A tyrosine set in a loop, with an aspartate, a histidine and a tryptophan nearby, marked the binding site on the target, an SMI1/KNR4 family protein from Pseudomonadota. The binder was a minibinder of 74 residues. Every structure and binding effect described here was computed, and none was measured.

Target sequence: MTCYLFDQKSLPEGFQFPQSFLDVVGRDVLPDLQPWRFLCQSPKDADGWMLAVQRLYPTRKLVPFALWVGSDDVACFDGGGASDDPVVHYVHAYASAGWEDRGNVPNFGEWLKAATEQSASFKAQVDDQ

Starting binder: GFAIPILDPNGEPIGRADSIEEVEDLIDPNSRNKEEVKEVLEEAEAADETVYVRENERGRIIRAYTPEAYELLQ

A model of the two together, with the target as the first chain:
């Protein structure tokens, strides 16, 4: 399955997707990380969120790659450093004052570990409904 | 004044409430935003300001937006 990874002109100068991310989204079957969904599965959603983070955070050089469905929360690579394994920020878009900071993790590998745990917990709660 | 326009998953208006009591049971207990939703509703009521709430496909409230945040959604 081919994922949509943005035109190079849409990306911060010098930004490259980390290999760990490319390895995951290049698989024939993507991991089921519900409620996280990789934006690369929908060019419309990917472009829409890129424009949104650029409008909301014009100085941060964020590259969105996953959405927590139903929450306006996106995981974004830090595109401001020339790292080949950038920090991942949890961006809480349209946040009320005082609710903006959802933290970060050191890289995609750590994000994936956290997302896997979050997904297991989410699925257990939804099944109890 | 204080009012609670209710938005569908696409952000389209589908209704209105005029008190927190009318919507508090609709707040999704499993939403990662539930405490923010409660706080934003209470702050809007105290300030006599409008607050927009957004439902998911099941009719549960998963987001609340100040007027400023709602304008950015447009």
């Amino acid at each position: 399955m081919t994922c949509y990874l943005f035109d190079q002109k849409s990306l911060p100068e010098g930004f490259q997707f980390p290999q760990s991310f490319l390895d995951v989204v290049g698989r024939d079957v993507l991991p089921d990380l519900q409620p996280w969904r990789f934006l690369c599965q929908s060019p419309k959603d990917a472009d829409g969120w890129m424009l949104a983070v650029q409008r909301l955070y014009p100085t941060r050089k964020l590259v969105p790659f996953a959405l927590w469905v139903g929450s306006d929360d996106v995981a974004c690579f830090d595109g401001g450093g020339a790292s080949d394994d950038p920090v991942v920020h949890y961006v809480h878009a349209y946040a009320s004052a005082g609710w903006e900071d959802r933290g970060n993790v050191p890289n995609f590998g750590e994000w994936l570990k956290a997302a896997t745990e979050q997904s297991a917990s989410f699925k257990a709660q939804v099944d109890d409904q | 004044g204080f009012a609670i326009p209710i938005l569908d998953p696409n952000g389209e208006p589908i209704g209105r409430a005029d008190s927190i009591e009318e919507v508090e049971d609709l707040i999704d207990p499993n939403s990662r935003n539930k405490e923010e939703v409660k706080e934003v509703l209470e702050e809007a009521e105290a300030a006599d300001e409008t607050v927009y709430v957004r439902e998911n496909e099941r009719g549960r409230i998963i987001r609340a937006y100040t007027p400023e945040a709602y304008e950015l959604l447009q």

In the starting model, the binder's third helix and fourth strand gathered around that tyrosine, target Y94, while binder arginines reached target D72. The second helix lay against target H92, S96 and W99, and a binder loop approached target D73 and R102. Each design mutated the running best, which at first was the starting binder. All mutations refer to the binder.

The first design combined I62V and R63K in the fourth strand. I62 only grazed target G70, while R63 formed a salt bridge with target D72 and hydrogen bonds to the backbone of target A93 and Y94. The mutations left an equally good binder, as far as the prediction could tell. K63 kept those interactions and packed against target H92, and V62 still grazed G70. Lysine apparently supplied enough charge and reach to stand in for arginine. The starting binder remained the running best.

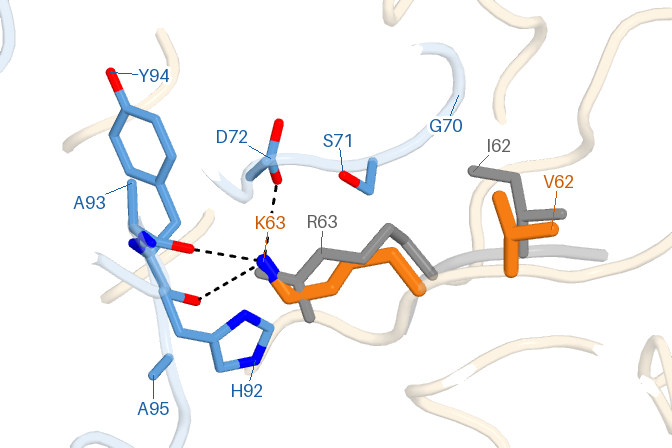
R63K and I62V near target G70, D72, H92, A93 and Y94, with old side chains in gray, new ones in orange and target residues in blue. Only one of the repeated predictions is pictured each time, with dashes for its possible hydrogen bonds; the discussion ignores those that don't recur across predictions.

N30H changed a loop residue that made only glancing contact with target Q125 and Q129. Binding-wise, the variant was predicted to be severely impaired. It could not be placed reliably on the target and was dropped. The asparagine's faint contacts did not explain so large a loss.

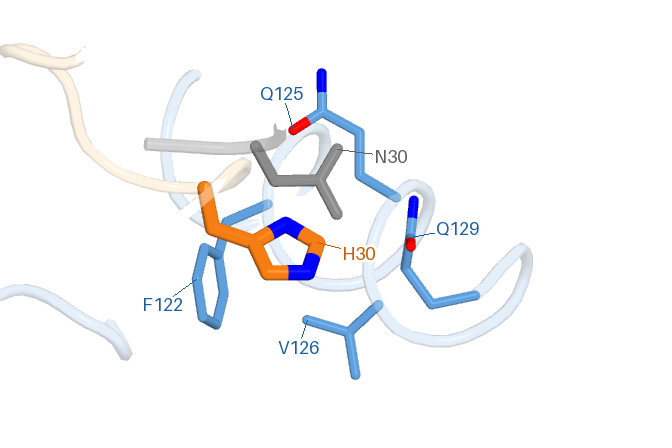
N30H with target F122, Q125, V126 and Q129.

Next came E36H with R63V. E36, in the second helix, hydrogen-bonded to target H92 and S96, lay against target W99 and paired with target R102, while R63 held target D72 and the A93 and Y94 backbone. Predicted binding fell far below the running best, and no dependable pose emerged. Two charged hydrogen-bonding groups had gone at once, so either loss could have been responsible.

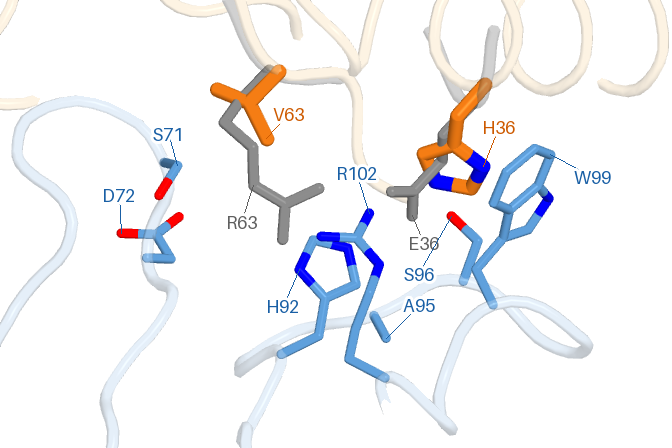
E36H and R63V laid onto the earlier design's pose, with target D72, H92, S96, W99 and R102.

E35A shortened a second-helix glutamate that just brushed target W99. Against the target, the variant was predicted to perform worse than the running best. Its placement was uncertain, and the slight original contact offered little explanation. E35 stayed.

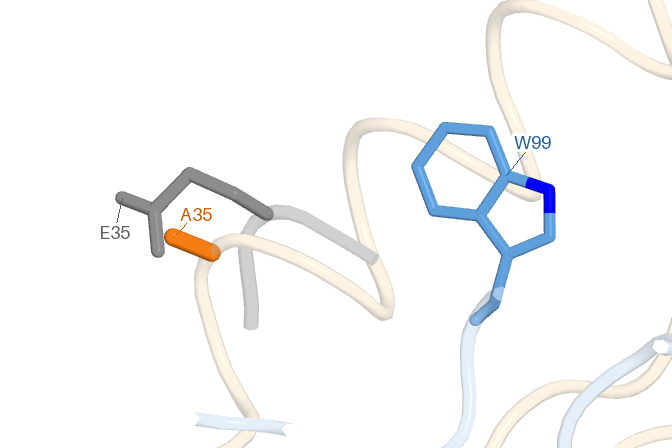
E35A beside target W99.

Another design joined N33D, in the loop, to V40K, in the second helix. N33 hydrogen-bonded to target R102, and V40 scarcely reached target S96. With these mutations, the modelled binder held the target more firmly. D33 formed a salt bridge with R102, which binder E36 gave up, and K40 packed against S96. Binder R63 also gained a hydrogen bond to target H92. A carboxylate plausibly suited the arginine better than a neutral amide, despite the nearby negative charge of target D73, although the longer lysine may have helped too. Both mutations were carried forward into a new running best.

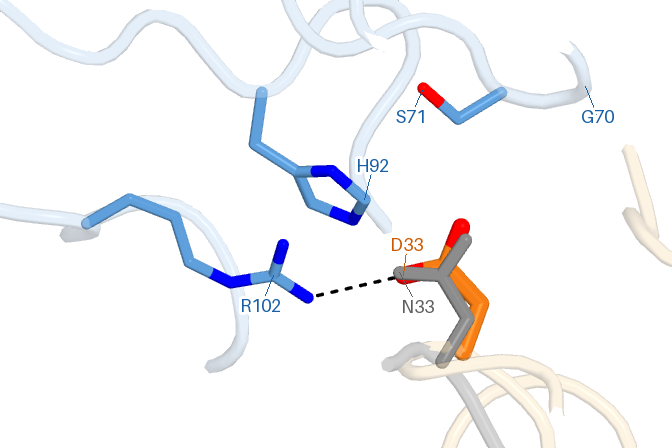
N33D with target G70, S71, H92 and R102.

E39H was then tried with L72E. In the second helix, E39 packed against target W99 and hydrogen-bonded to it; in the third, binder L72 lightly touched target R55, L56 and Y94. The pair left a much weaker predicted binder, with no trustworthy pose, and was discarded. A charge beside the target's leucine and tyrosine may have been costly, or histidine may have fitted the tryptophan poorly.

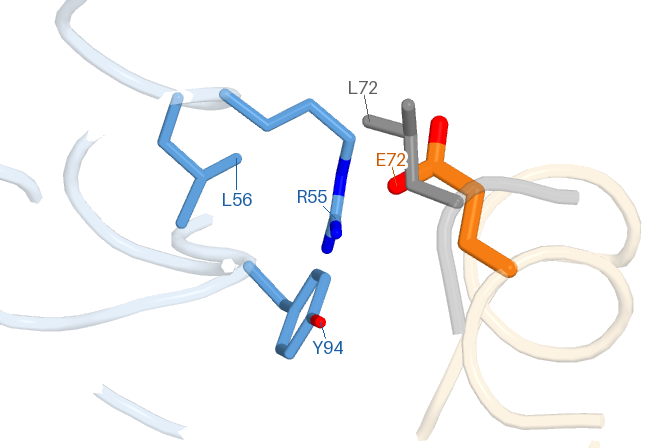
L72E with target R55, L56 and Y94.

R54V and L73V altered the third strand and third helix. R54 made a salt bridge with target D72, and binder L73 rested on target Y94. In binding terms, the computed variant was impaired. V73 still met the tyrosine, but V54 had no lasting target contact, and binder R63 lost its hydrogen bonds to target H92 and the A93 and Y94 backbone. Removing a charged partner of D72 may have unsettled this network, though the smaller side chain at 73 could share the blame. Neither mutation was kept.

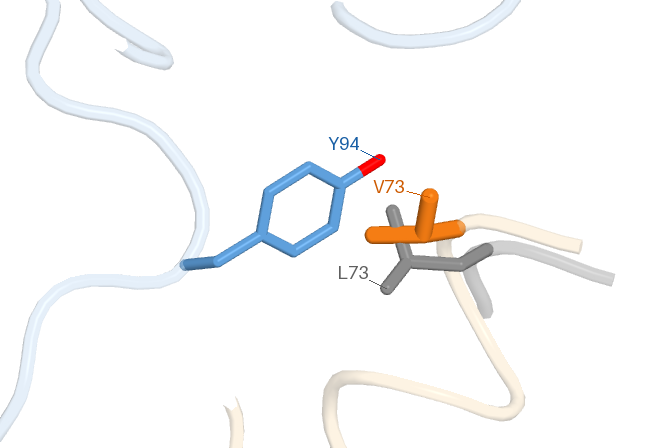
L73V beside target Y94.

R63Y replaced the arginine that linked target D72, H92 and the backbone of A93 and Y94. On its own, it sent predicted binding far below the running best, leaving no reliable pose. Given the earlier tolerance of lysine, the position seemed to need a long, flexible, positive side chain, which a rigid neutral ring could not imitate.

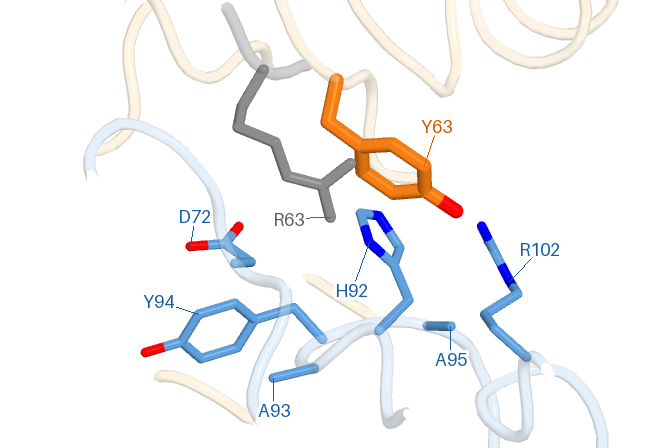
R63Y with target D72, H92, A93 and Y94.

R54H with R63A changed both arginines that paired with target D72. Against the target, this variant was expected to perform far worse than the running best. The model found no convincing arrangement for the complex. Alanine has little reach and histidine is mostly neutral, so the aspartate probably lost its charged partners, though their separate contributions could not be distinguished.

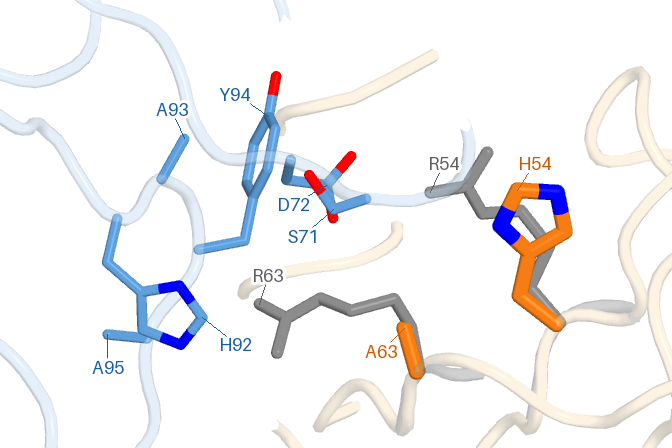
R63A and R54H laid onto the earlier design's pose, with target D72, H92, A93 and Y94.

D33Q exchanged the loop aspartate, which paired with target R102 and lay near target D73, for a longer neutral amide. With D33Q, the binder was predicted to hold the target much less firmly. No pose was well supported, and D33 was retained. Attraction to R102 apparently mattered more than any repulsion from D73, although glutamine's extra length might also have fitted badly.

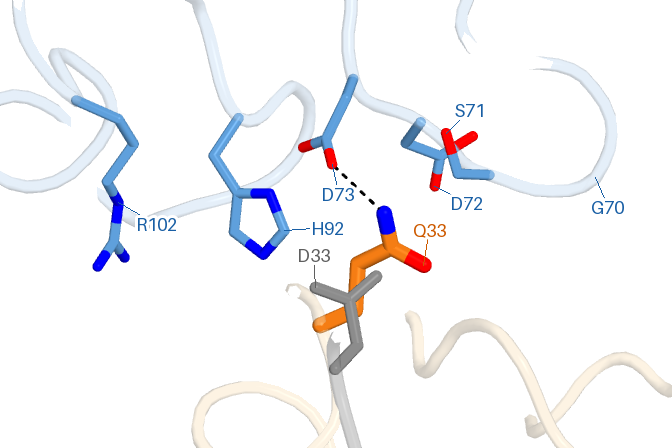
D33Q with target D72, D73, H92 and R102.

E39L and R54I put hydrophobic side chains in place of the glutamate on target W99 and an arginine paired with target D72. They left a far weaker binder in the prediction, without a credible pose. Leucine could not accept the tryptophan's hydrogen bond, nor could isoleucine balance the aspartate, and either might account for the result. The running best stood.

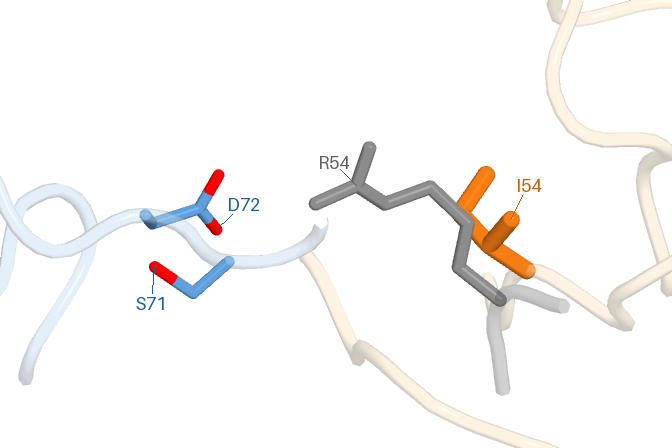
R54I with target S71 and D72.

L73K changed the third-helix leucine that packed against target Y94. Binding-wise, the variant was predicted to be improved. K73 preserved that packing and added a salt bridge with target D72. Lysine probably suited the spot because its hydrocarbon stem could lie along the ring while its charged tip reached the acid. This design became the running best.

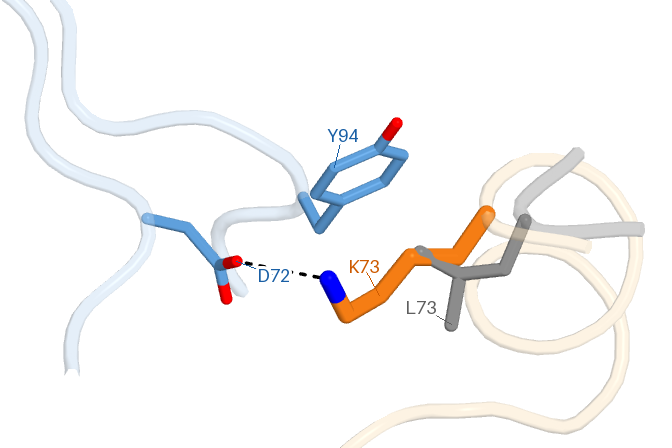
L73K with target D72 and Y94.

Y65Q replaced a fourth-strand tyrosine that hydrogen-bonded to target D72 and packed against both it and target Y94. Computed binding dropped far below the running best, and the pose became unreliable. Glutamine can also donate hydrogen bonds, so the likelier loss was the reach and broad surface of the aromatic ring. Y65 stayed.

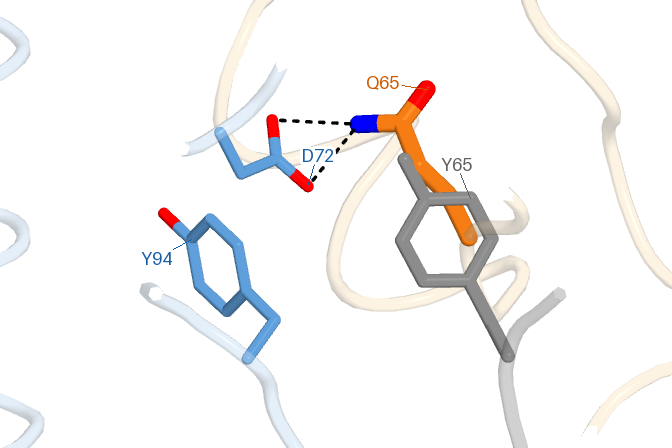
Y65Q with target D72 and Y94.

E36D shortened by one methylene the glutamate that hydrogen-bonded to target H92 and S96 and lay against target W99. The variant was predicted to perform far worse against the target than the running best. It had no dependable pose and was set aside. Since the charge was unchanged, the carboxylate probably needed glutamate's length to reach its partners.

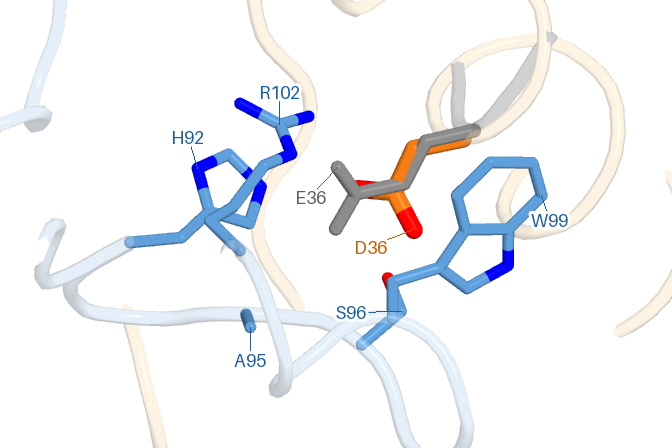
E36D laid onto the earlier design's pose, with target H92, S96, W99 and R102.

D33N and K73L restored two starting residues while leaving K40 in place. D33 had paired with target R102, and K73 had paired with target D72 while lying on Y94. With both reversions, the modelled binder held the target far less firmly and could not be positioned with confidence. The result fitted the idea that these salt bridges mattered, and K40 did not appear to compensate. The reversions were rejected.

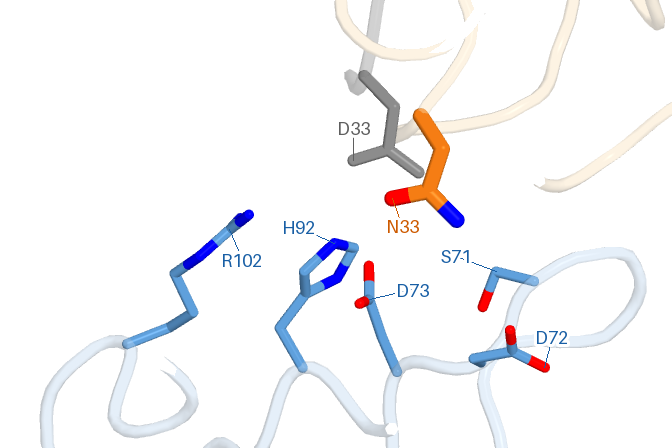
D33N with target D72, D73, H92 and R102.

R32E reversed a charge in the binder's loop. R32 packed against target W68 and formed a salt bridge with target D73, but sat close to the positive target R102. The mutation left a stronger predicted binder. E32 lost the packing and the bridge and now lay near the like charge of D73, so its own contacts did not explain the gain. However, binder D33 picked up packing and a hydrogen bond with target H92, while binder E36 left H92 and packed against target A95. Relief of the repulsion with R102 may have allowed this rearrangement. R32E joined the running best.

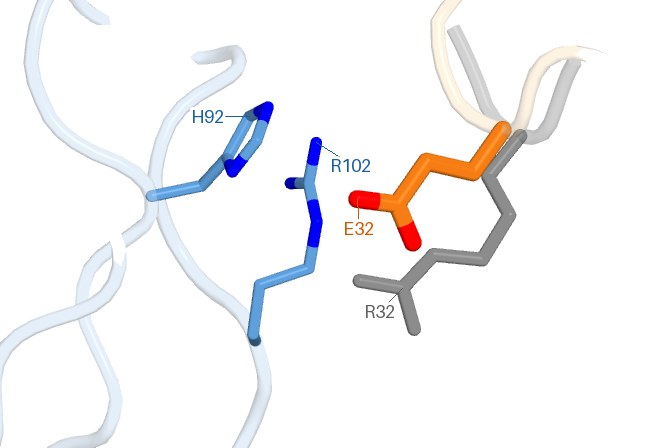
R32E with target H92 and R102, the old binder laid onto the new pose.

E68D and K73E both lay in the third helix. E68 skimmed target R55, while K73 bridged to target D72 and packed on target Y94. For binding, the variant was predicted to be severely impaired, and it yielded no reliable pose. Placing an acid where lysine had met an aspartate was the likelier cause, though E68D was not tested alone. Both were dropped.

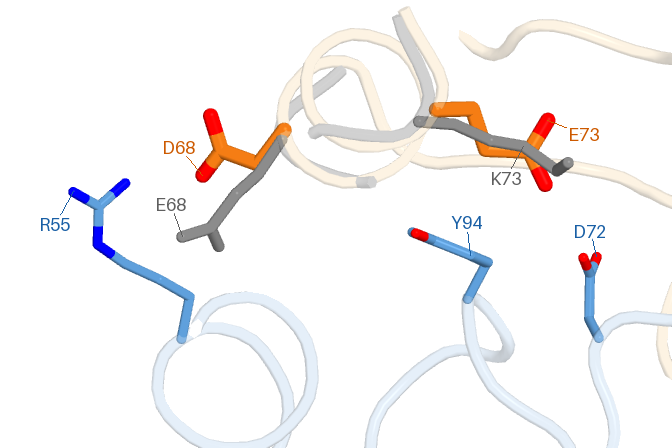
K73E and E68D laid onto the earlier design's pose, with target R55, D72 and Y94.

E39A was paired with E68K. E39 lay against target W99, and E68 made only slight contact with target R55. Predicted binding was down relative to the running best. A39 still touched W99, and K68 hydrogen-bonded to the backbone of R55. Alanine may have covered too little of the tryptophan, or lysine may have brought a positive charge too near the arginine. Neither was adopted.

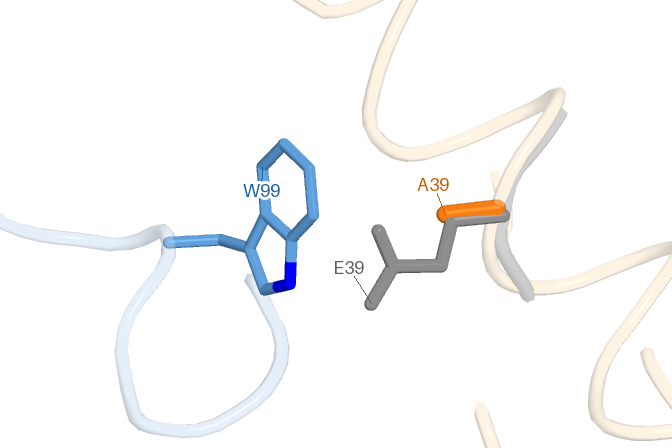
E39A beside target W99.

The best design overall therefore carried R32E, N33D, V40K and L73K. It was predicted to bind far better than the starting binder, and its interface was modelled with confidence.

Final binder: GFAIPILDPNGEPIGRADSIEEVEDLIDPNSEDKEEVKEKLEEAEAADETVYVRENERGRIIRAYTPEAYELKQ

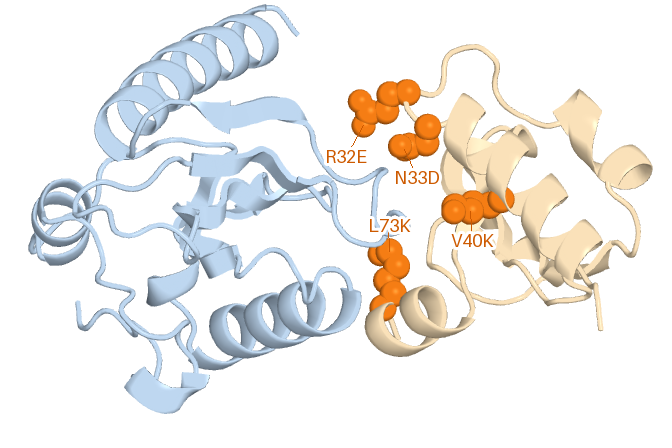
The final complex, with the target in pale blue, the binder in pale orange and side chains that differ from the start as orange spheres.

Around target D72 and Y94, the predictions favored long positive side chains alongside an aromatic ring: arginine at binder position 63 (lysine appeared tolerable), lysine at 73 and tyrosine at 65. Binder A69 added packing on Y94, and binder L72 rested on target R55 and L56. R54 seemed worth keeping, although it was only ever replaced alongside another mutation and made no clear contact in the final model.

Toward target H92, S96, W99 and R102, the predictions favored acids of the right length: aspartate at binder position 33 for R102 and H92, and glutamate at 36 for S96 and W99. Binder E35 and E39 also lay against W99, and K40 against S96, though that lysine's own contribution was not established. At 32, glutamate was preferred to arginine even at the cost of a salt bridge.

The predictions argued against removing positive charge near target D72 or placing an acid there, neutralizing binder D33, shortening E36, or giving up the ring of Y65. They also advised care with lightly touching residues such as binder N30 and E35, whose replacement cost more than their contacts suggested.